Mutating a nanobody against Moorena CutA

The starting design is a nanobody that lies across a helix, a neighbouring loop and several strands of CutA, a divalent cation tolerance protein from Moorena. Nothing here has been made or tested in a lab, so all structures and binding outcomes are predictions.

Target sequence: MKLYYVTLNTTEEASKISKELLEQKLAVCTNWFPITCAYSWEGKIVEEPETVLIIKTQSGYREEIEQVISKYITYTNFIAELSPESVNSGFREWLNKEVYLKG

Starting nanobody: QVQLVESGGGLVQAGGSLRLSCAASGFTISNTHARWYRQAPGKEREWVAAIIPYTGKTYYADSVKGRFTISRDNAKNTVYLQMNSLKPEDTAVYYCNVAKELRPGVVDEYWGQGTQVTVSA

Computed backbone of the complex, before any changes:
Amino acid sequence: MKLYYVTLNTTEEASKISKELLEQKLAVCTNWFPITCAYSWEGKIVEEPETVLIIKTQSGYREEIEQVISKYITYTNFIAELSPESVNSGFREWLNKEVYLKG
Amino acid sequence: QVQLVESGGGLVQAGGSLRLSCAASGFTISNTHARWYRQAPGKEREWVAAIIPYTGKTYYADSVKGRFTISRDNAKNTVYLQMNSLKPEDTAVYYCNVAKELRPGVVDEYWGQGTQVTVSA
């Protein structure tokens, strides 16, 4: 399985992206939560509210997931694909029922 | 001042091709997120294609995959939509959308006024 760590500007974006991913069966479930992002811009530290979206899915869906994200946001964000070392069997069984294993 | 001007629409028979242009002035398109949308009469505006900044990776709606190609010519400051194998259901007003990133996570978005594409049976 794969996790995606995705940064967004708002919880509304996270909700819309999550709904479309679930409807297309591209994820078994998602989580999102507000964060504070800090970065350097023009010599100053800027702090801004952001939202993290976690996407739980199978391998091979990166292209489809990035396509859905690109429909809703136009700014540069962080999209990281992560491979968990292990996942409990009950969750893996649920994932396998909801999202087809690609080759 | 920032402007986007679409051109290249018209009447074409099914199976034909058109190339839409979206010429930008007042800013450069090389670091922008560019998209094409379309709106048929009585329907909601729908996303068609996107080209993302820097890498130039492209994305397409399922209804147009394999038939349409979005591209960007930085020298001409223009975004294109090449539309092949056109079908009557492609009939719509096509809109160019460009987002210029002012800083990380902050964008200005611009829209063209649209160009009509009509595909006859």

Numbering is sequential along each chain, with no antibody scheme. The nanobody's Lys57 and Tyr59 in CDR2, helped by framework Trp47 and Tyr60, meet the target helix running through Glu63, Glu66, Gln67, Ser70 and Lys71. Its His33 and Arg35 in CDR1 sit against target Thr74 in the following loop. CDR3 also covers that loop, then reaches Tyr39, Trp41 and Glu48 on the target's strands. Each design is built from, and compared with, the best design so far.

The first design carries L102M and G105F in CDR3, and the modelled interaction gets much weaker. Originally, Leu102 grazes target Trp41, and the Gly105 backbone hydrogen-bonds to target Asn9. The variant has no reliable placement, so its contacts can't be read. A greasy ring may suit the polar surface near Asn9 poorly.

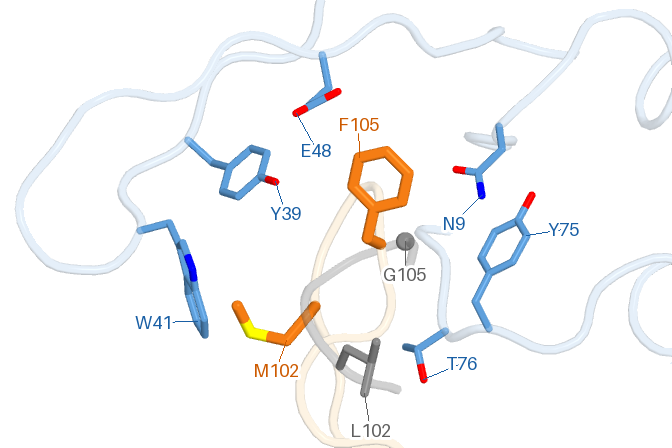
G105F and L102M near target Asn9, Trp41 and Glu48, with old side chains gray, new ones orange and target residues blue. These views use one predicted model apiece and draw its polar contacts as dashes; the text goes by what most predictions agree on, which may be fewer bonds.

With K57D, Y59F and R103G, the predicted interaction weakens sharply, and no dependable pose emerges. Aspartate puts a negative charge where Lys57 pairs with target Glu63 and Glu66. Phenylalanine lacks the hydroxyl Tyr59 offers Glu66. Glycine removes the Arg103 side chain, which hydrogen-bonds to target Tyr39, leans on Trp41 and pairs with Glu48. Any of these could be costly.

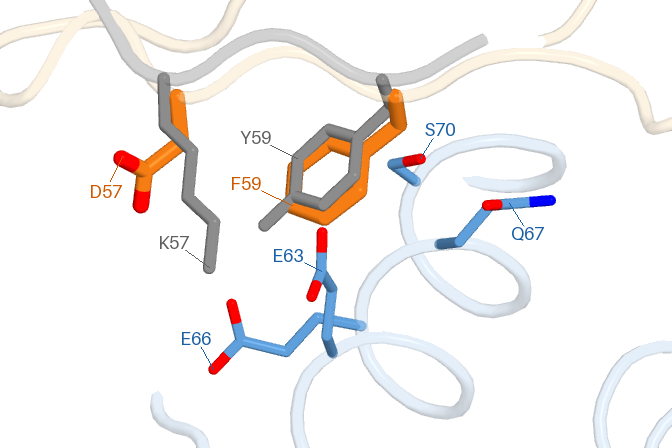
Y59F and K57D beside target Glu63, Glu66, Gln67 and Ser70.

R35H and G105R together make the modelled interaction stronger. Arg105 keeps the backbone bond to target Asn9 and adds hydrogen bonds to Asn9 and the Pro49 backbone, salt bridges to Glu48 and Glu50, and contact with Tyr75. His35 gives up the old arginine's bond to the target Lys71 backbone and only skims the surface, while nanobody His33 shifts its backbone bonding from target Thr74 to Tyr75 and Thr76. A long cation reaching an acidic patch is the likelier source of the gain, though neither mutation is isolated. Both carry forward.

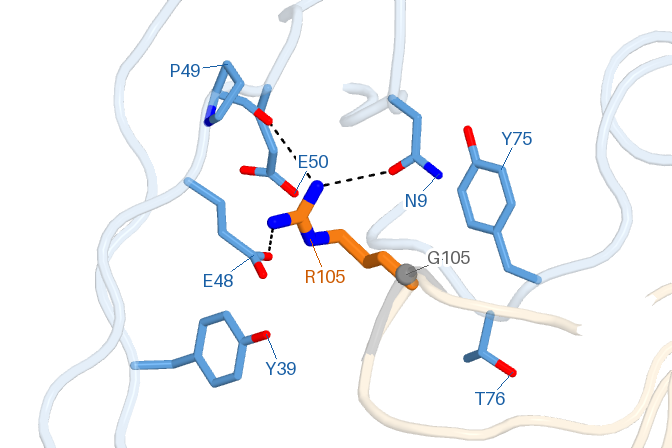
G105R among target Asn9, Glu48, Pro49, Glu50 and Tyr75.

Next come A99L and E109Y in CDR3, which leave the modelled interaction far weaker. Ala99 and Glu109 both rest against target Thr74, with Glu109 also hydrogen-bonding to it. Two larger side chains may crowd that threonine, but the variant's position is too uncertain to tell.

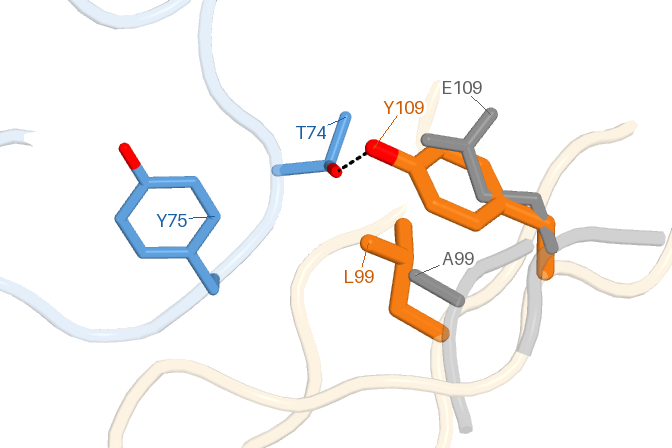
E109Y and A99L next to target Thr74 and Tyr75.

Combining Y59R, L102M and R103W weakens the predicted interaction greatly, leaving no trustworthy pose. Arginine could in principle pair with target Glu66, but it sacrifices the ring that Tyr59 lays over Glu66, Gln67 and Ser70. Tryptophan cannot reproduce Arg103's salt bridge to target Glu48. The methionine's share is unknown.

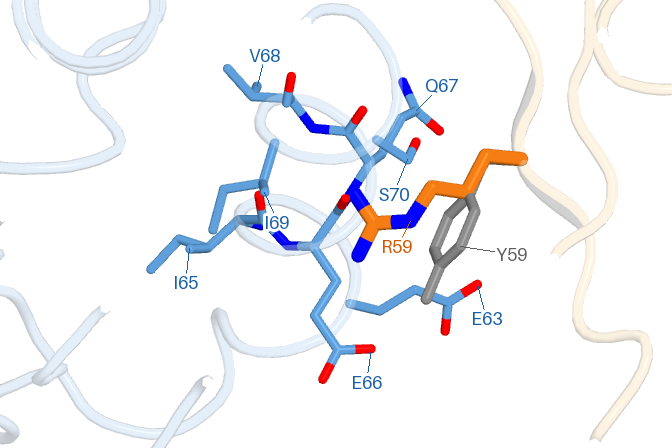
Y59R, with the variant laid onto the earlier design's pose, near target Glu63, Glu66, Gln67 and Ser70.

For Y59L, R103K and E109M, the modelled interaction is much weaker, and the nanobody cannot be placed reliably. Leucine and methionine lack the polar groups that bond to target Glu66 and Thr74. Lysine keeps the charge at nanobody position 103, but not the flat guanidinium group that may help arginine fit against target Tyr39 and Trp41.

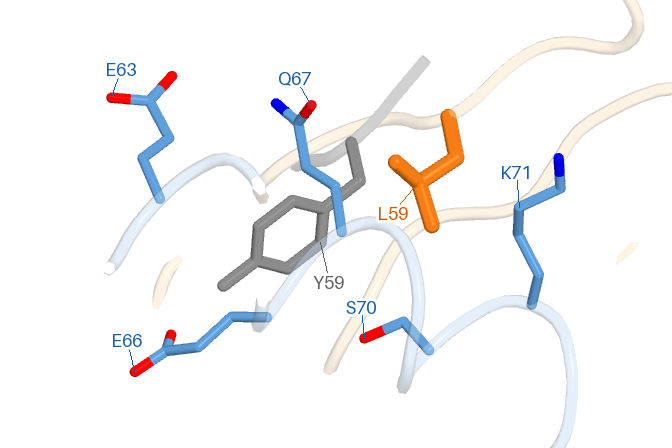
Y59L against target Glu66, Gln67 and Ser70.

H35R, Y54R and R105G give a weaker modelled interaction. Arg35 regains its bond to the target Lys71 backbone, but Gly105 holds only Asn9, losing the salt bridges to Glu48 and Glu50. Nanobody position 54 makes no steady contact as either residue, so the drop probably comes from restoring the other two starting residues.

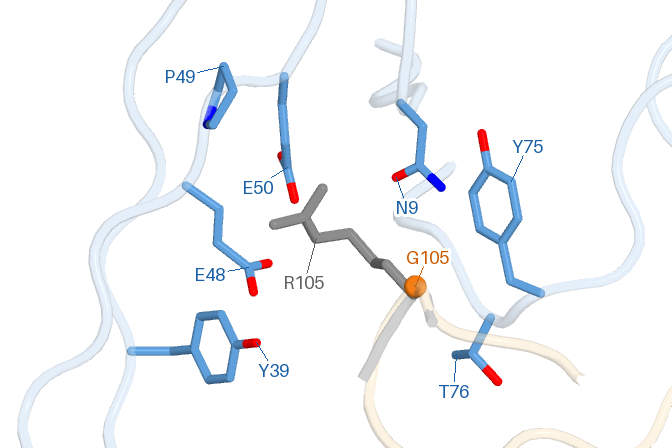
R105G near target Asn9, Glu48, Glu50 and Tyr75.

When N97F, L102G and R105L go into CDR3, the predicted interaction becomes far weaker, with no settled pose. Asn97 and Leu102 only brush target Thr74 and Trp41, though they might help shape CDR3. The more obvious cost is replacing Arg105 with leucine, which cannot pair with the target's glutamates.

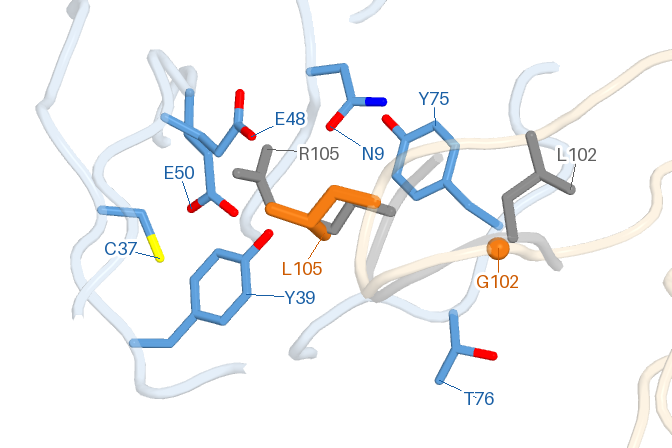
R105L and L102G near target Asn9, Tyr39, Glu48 and Glu50.

The design with K57R, P104S and R105K has a much weaker modelled interaction. Arg57 still pairs with target Glu66 but comes close to the like charge of target Arg62. Ser104 gains a backbone bond to target Tyr39 while losing proline's contact with Trp41. Lys105 keeps Glu50 and the backbone bond to Asn9, but lets go of Glu48, Pro49 and Tyr75. Even charge-preserving swaps can change a lot.

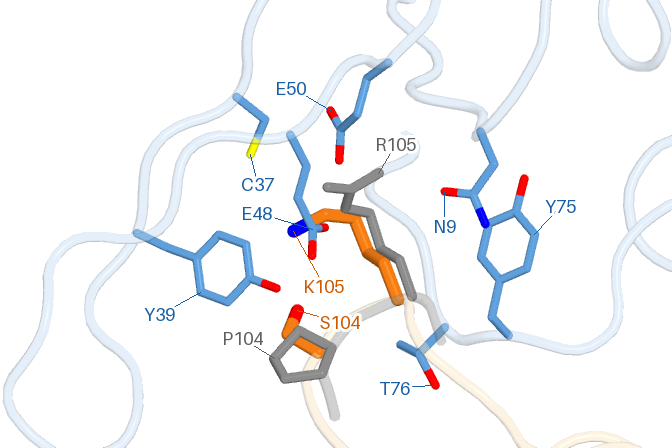
R105K and P104S beside target Asn9, Tyr39, Glu48 and Glu50.

In CDR1, H33R and H35W make the modelled interaction weaker. Trp35 fills more space, touching target Lys71, Ile73 and Thr74. Arg33, however, keeps only Thr74, losing histidine's hydrogen bonds to Tyr75 and Thr76. The added bulk apparently doesn't make up for that loosened hold on the loop.

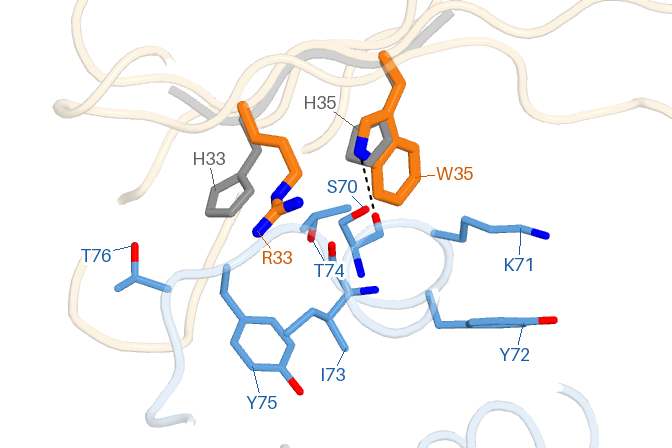
H33R and H35W along target Lys71, Ile73, Thr74, Tyr75 and Thr76.

A large drop in the predicted interaction follows H35Y, R105Y and E109S. No credible pose remains, so explanations are tentative. Tyr105 has no positive charge for target Glu48 and Glu50, Ser109 may be too short to reach Thr74, and Tyr35 needs more room than histidine beside the target loop.

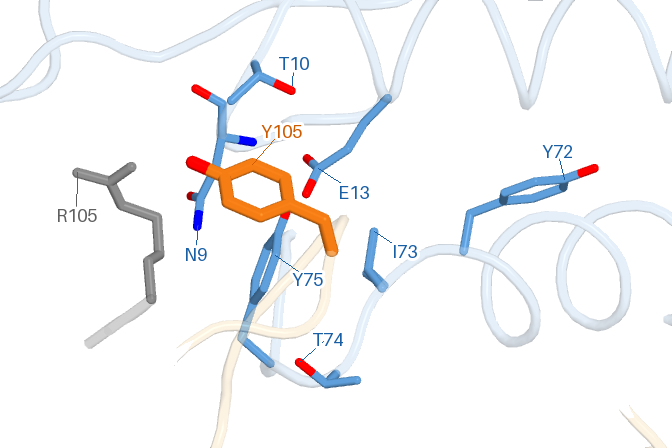
R105Y, with the variant laid onto the earlier design's pose, near target Asn9, Thr74 and Tyr75.

With R105K and E109A, the modelled interaction gets weaker. Lys105 forms salt bridges with both target Glu48 and Glu50, yet lacks arginine's side-chain bond to Asn9 and its contacts with Pro49 and Tyr75. Ala109 loses touch with target Thr74. This suggests arginine supplies more than charge, although the alanine could also explain the drop.

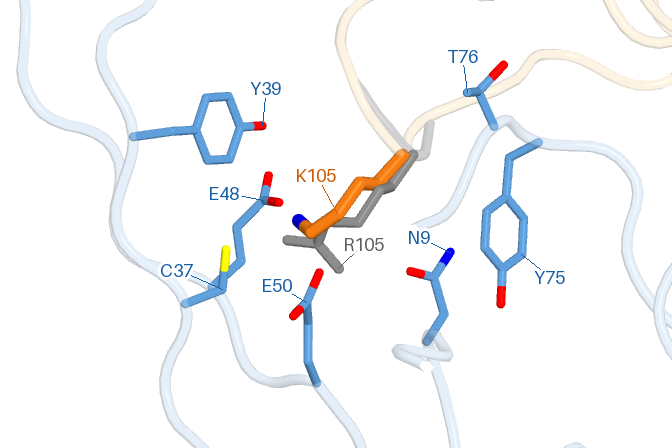
R105K among target Asn9, Glu48, Glu50 and Tyr75.

I29V, H33Y and I52L strengthen the modelled interaction. Tyr33 trades histidine's hydrogen bonds for broad contact across target Ser70, Ile73, Thr74 and Tyr75, and nanobody His35 gains a bond to the Ile73 backbone. Nanobody position 29 stays out of contact, and Leu52 just reaches target Ser70. The larger ring's fit is the most plausible cause, and all three mutations join the best design so far.

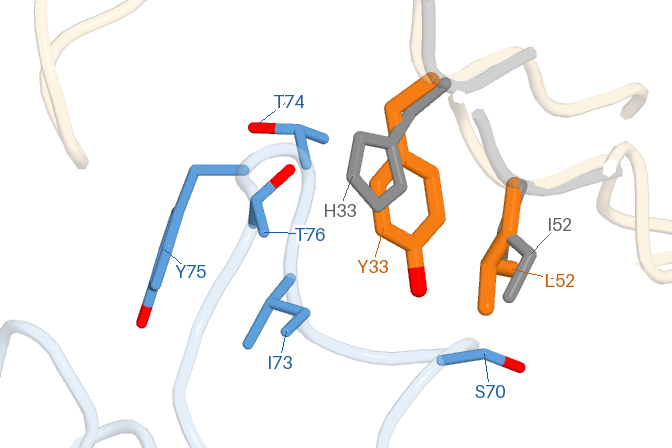
H33Y and I52L beside target Ser70, Ile73, Thr74 and Tyr75.

Applying Y33H, H35R and R105G makes the predicted interaction much weaker. His33 covers only target Ser70 and Thr74, Arg35 bonds to the Lys71 backbone instead of Ile73, and Gly105 abandons the acidic patch. Nanobody Glu101 regains contacts with target Tyr75 and Thr76, evidently without compensating. Val29 and Leu52 remain, so they cannot sustain the gains alone.

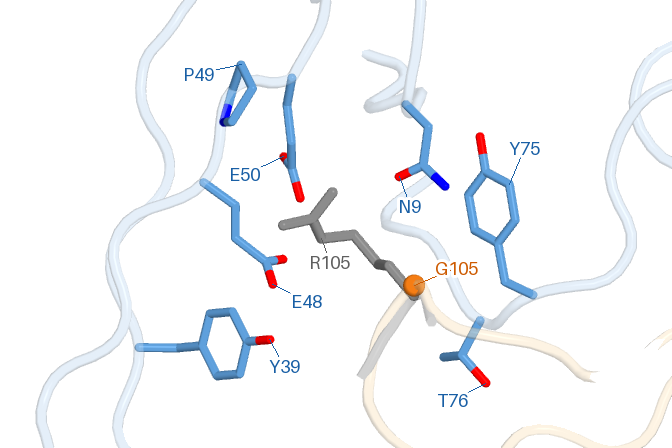
R105G beside target Asn9, Glu48, Pro49 and Glu50.

The pair T28S and A99N yields a stronger modelled interaction. Nanobody position 28 makes no steady contact before or after, and Asn99 rests against target Thr74 as alanine did. Nanobody Val107 now meets Thr74 too, while Glu109 releases it. These contacts don't clearly explain the improvement. Both mutations are kept.

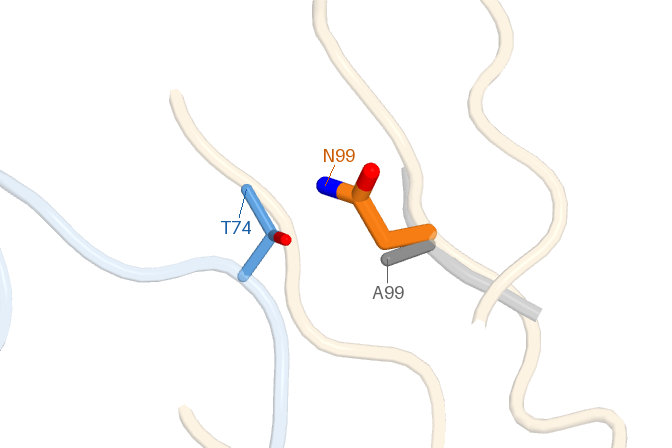
A99N next to target Thr74.

With H35R, N99A and R105G, the modelled interaction weakens greatly. Ala99 still touches target Thr74, but Arg35 moves its bond from the Ile73 backbone to Lys71, and nanobody Tyr33 slips off Ile73. Gly105 again leaves target Glu48 and Glu50 without its salt bridges. Tyr33 is evidently not enough without its partners.

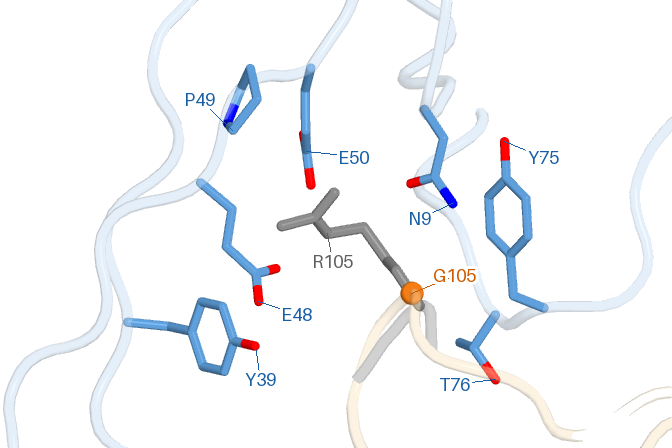
R105G with target Asn9, Glu48, Glu50 and Tyr75.

In CDR2, Y54F and Y59N leave the predicted interaction far weaker, and the pose becomes unreliable. Tyr54 only grazes target Thr76, so Y59N is the stronger suspect. Asparagine can hydrogen-bond, but is probably too short to copy tyrosine's bond to target Glu66 while covering the helix.

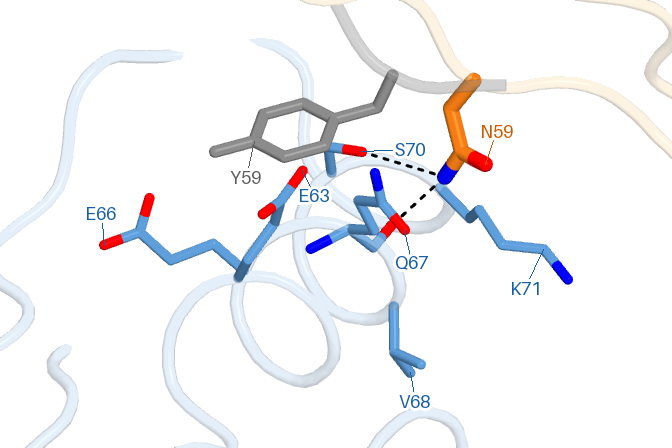
Y59N near target Glu66, Gln67 and Ser70.

L52M and Y59W produce a much weaker modelled interaction. Met52 skims target Ser70 as leucine did. Trp59 spreads over Glu63, Glu66, Gln67 and Ser70 but loses the hydrogen bond to Glu66. Nanobody Tyr33 gains backbone bonds to target Tyr75 and Thr76, yet it and His35 both lose Ile73, and framework Trp47 leaves Gln67. The bigger ring may unseat its neighbours.

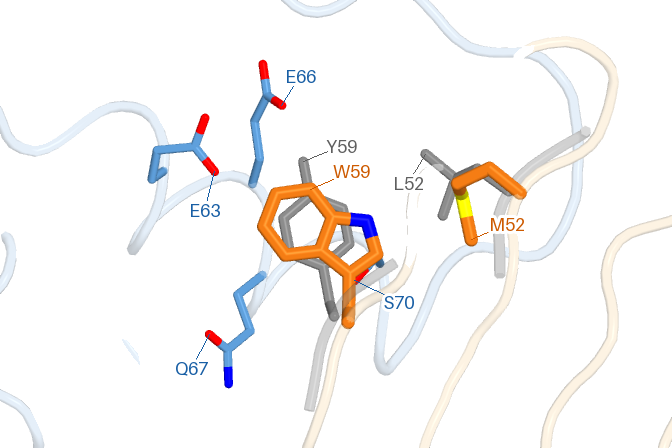
Y59W and L52M along target Glu63, Glu66, Gln67 and Ser70.

The best design overall carries T28S, I29V, H33Y, R35H, I52L, A99N and G105R. Its modelled interaction is far stronger than the starting design's, and its interface is predicted with confidence.

Final nanobody: QVQLVESGGGLVQAGGSLRLSCAASGFSVSNTYAHWYRQAPGKEREWVAAILPYTGKTYYADSVKGRFTISRDNAKNTVYLQMNSLKPEDTAVYYCNVNKELRPRVVDEYWGQGTQVTVSA

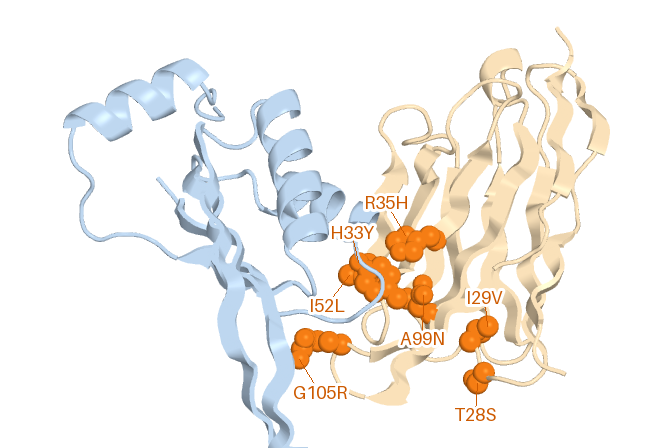
The whole final complex, with the target pale blue, the nanobody pale orange and side chains that differ from the start as orange spheres.

On this target's strands, the predictions favor arginine at nanobody position 105, combining charge and hydrogen bonding toward Glu48, Glu50 and Asn9. They also favor keeping Arg103 and Pro104 against target Tyr39 and Trp41. At the target's Ile73 to Tyr75 loop, they favor a broad tyrosine ring at nanobody position 33, a compact histidine at 35 that bonds to the backbone and, less clearly, asparagine at 99. On the helix, they favor the nanobody's Lys57 near the glutamates and Tyr59 supplying both ring and hydroxyl, supported by framework contacts to target Gln67.

The things to avoid are replacing Tyr59 or Arg103, putting lysine or an uncharged residue at 105, placing an acid at 57, and crowding target Thr74. Every design changes several residues at once, so these single-position preferences remain inferences.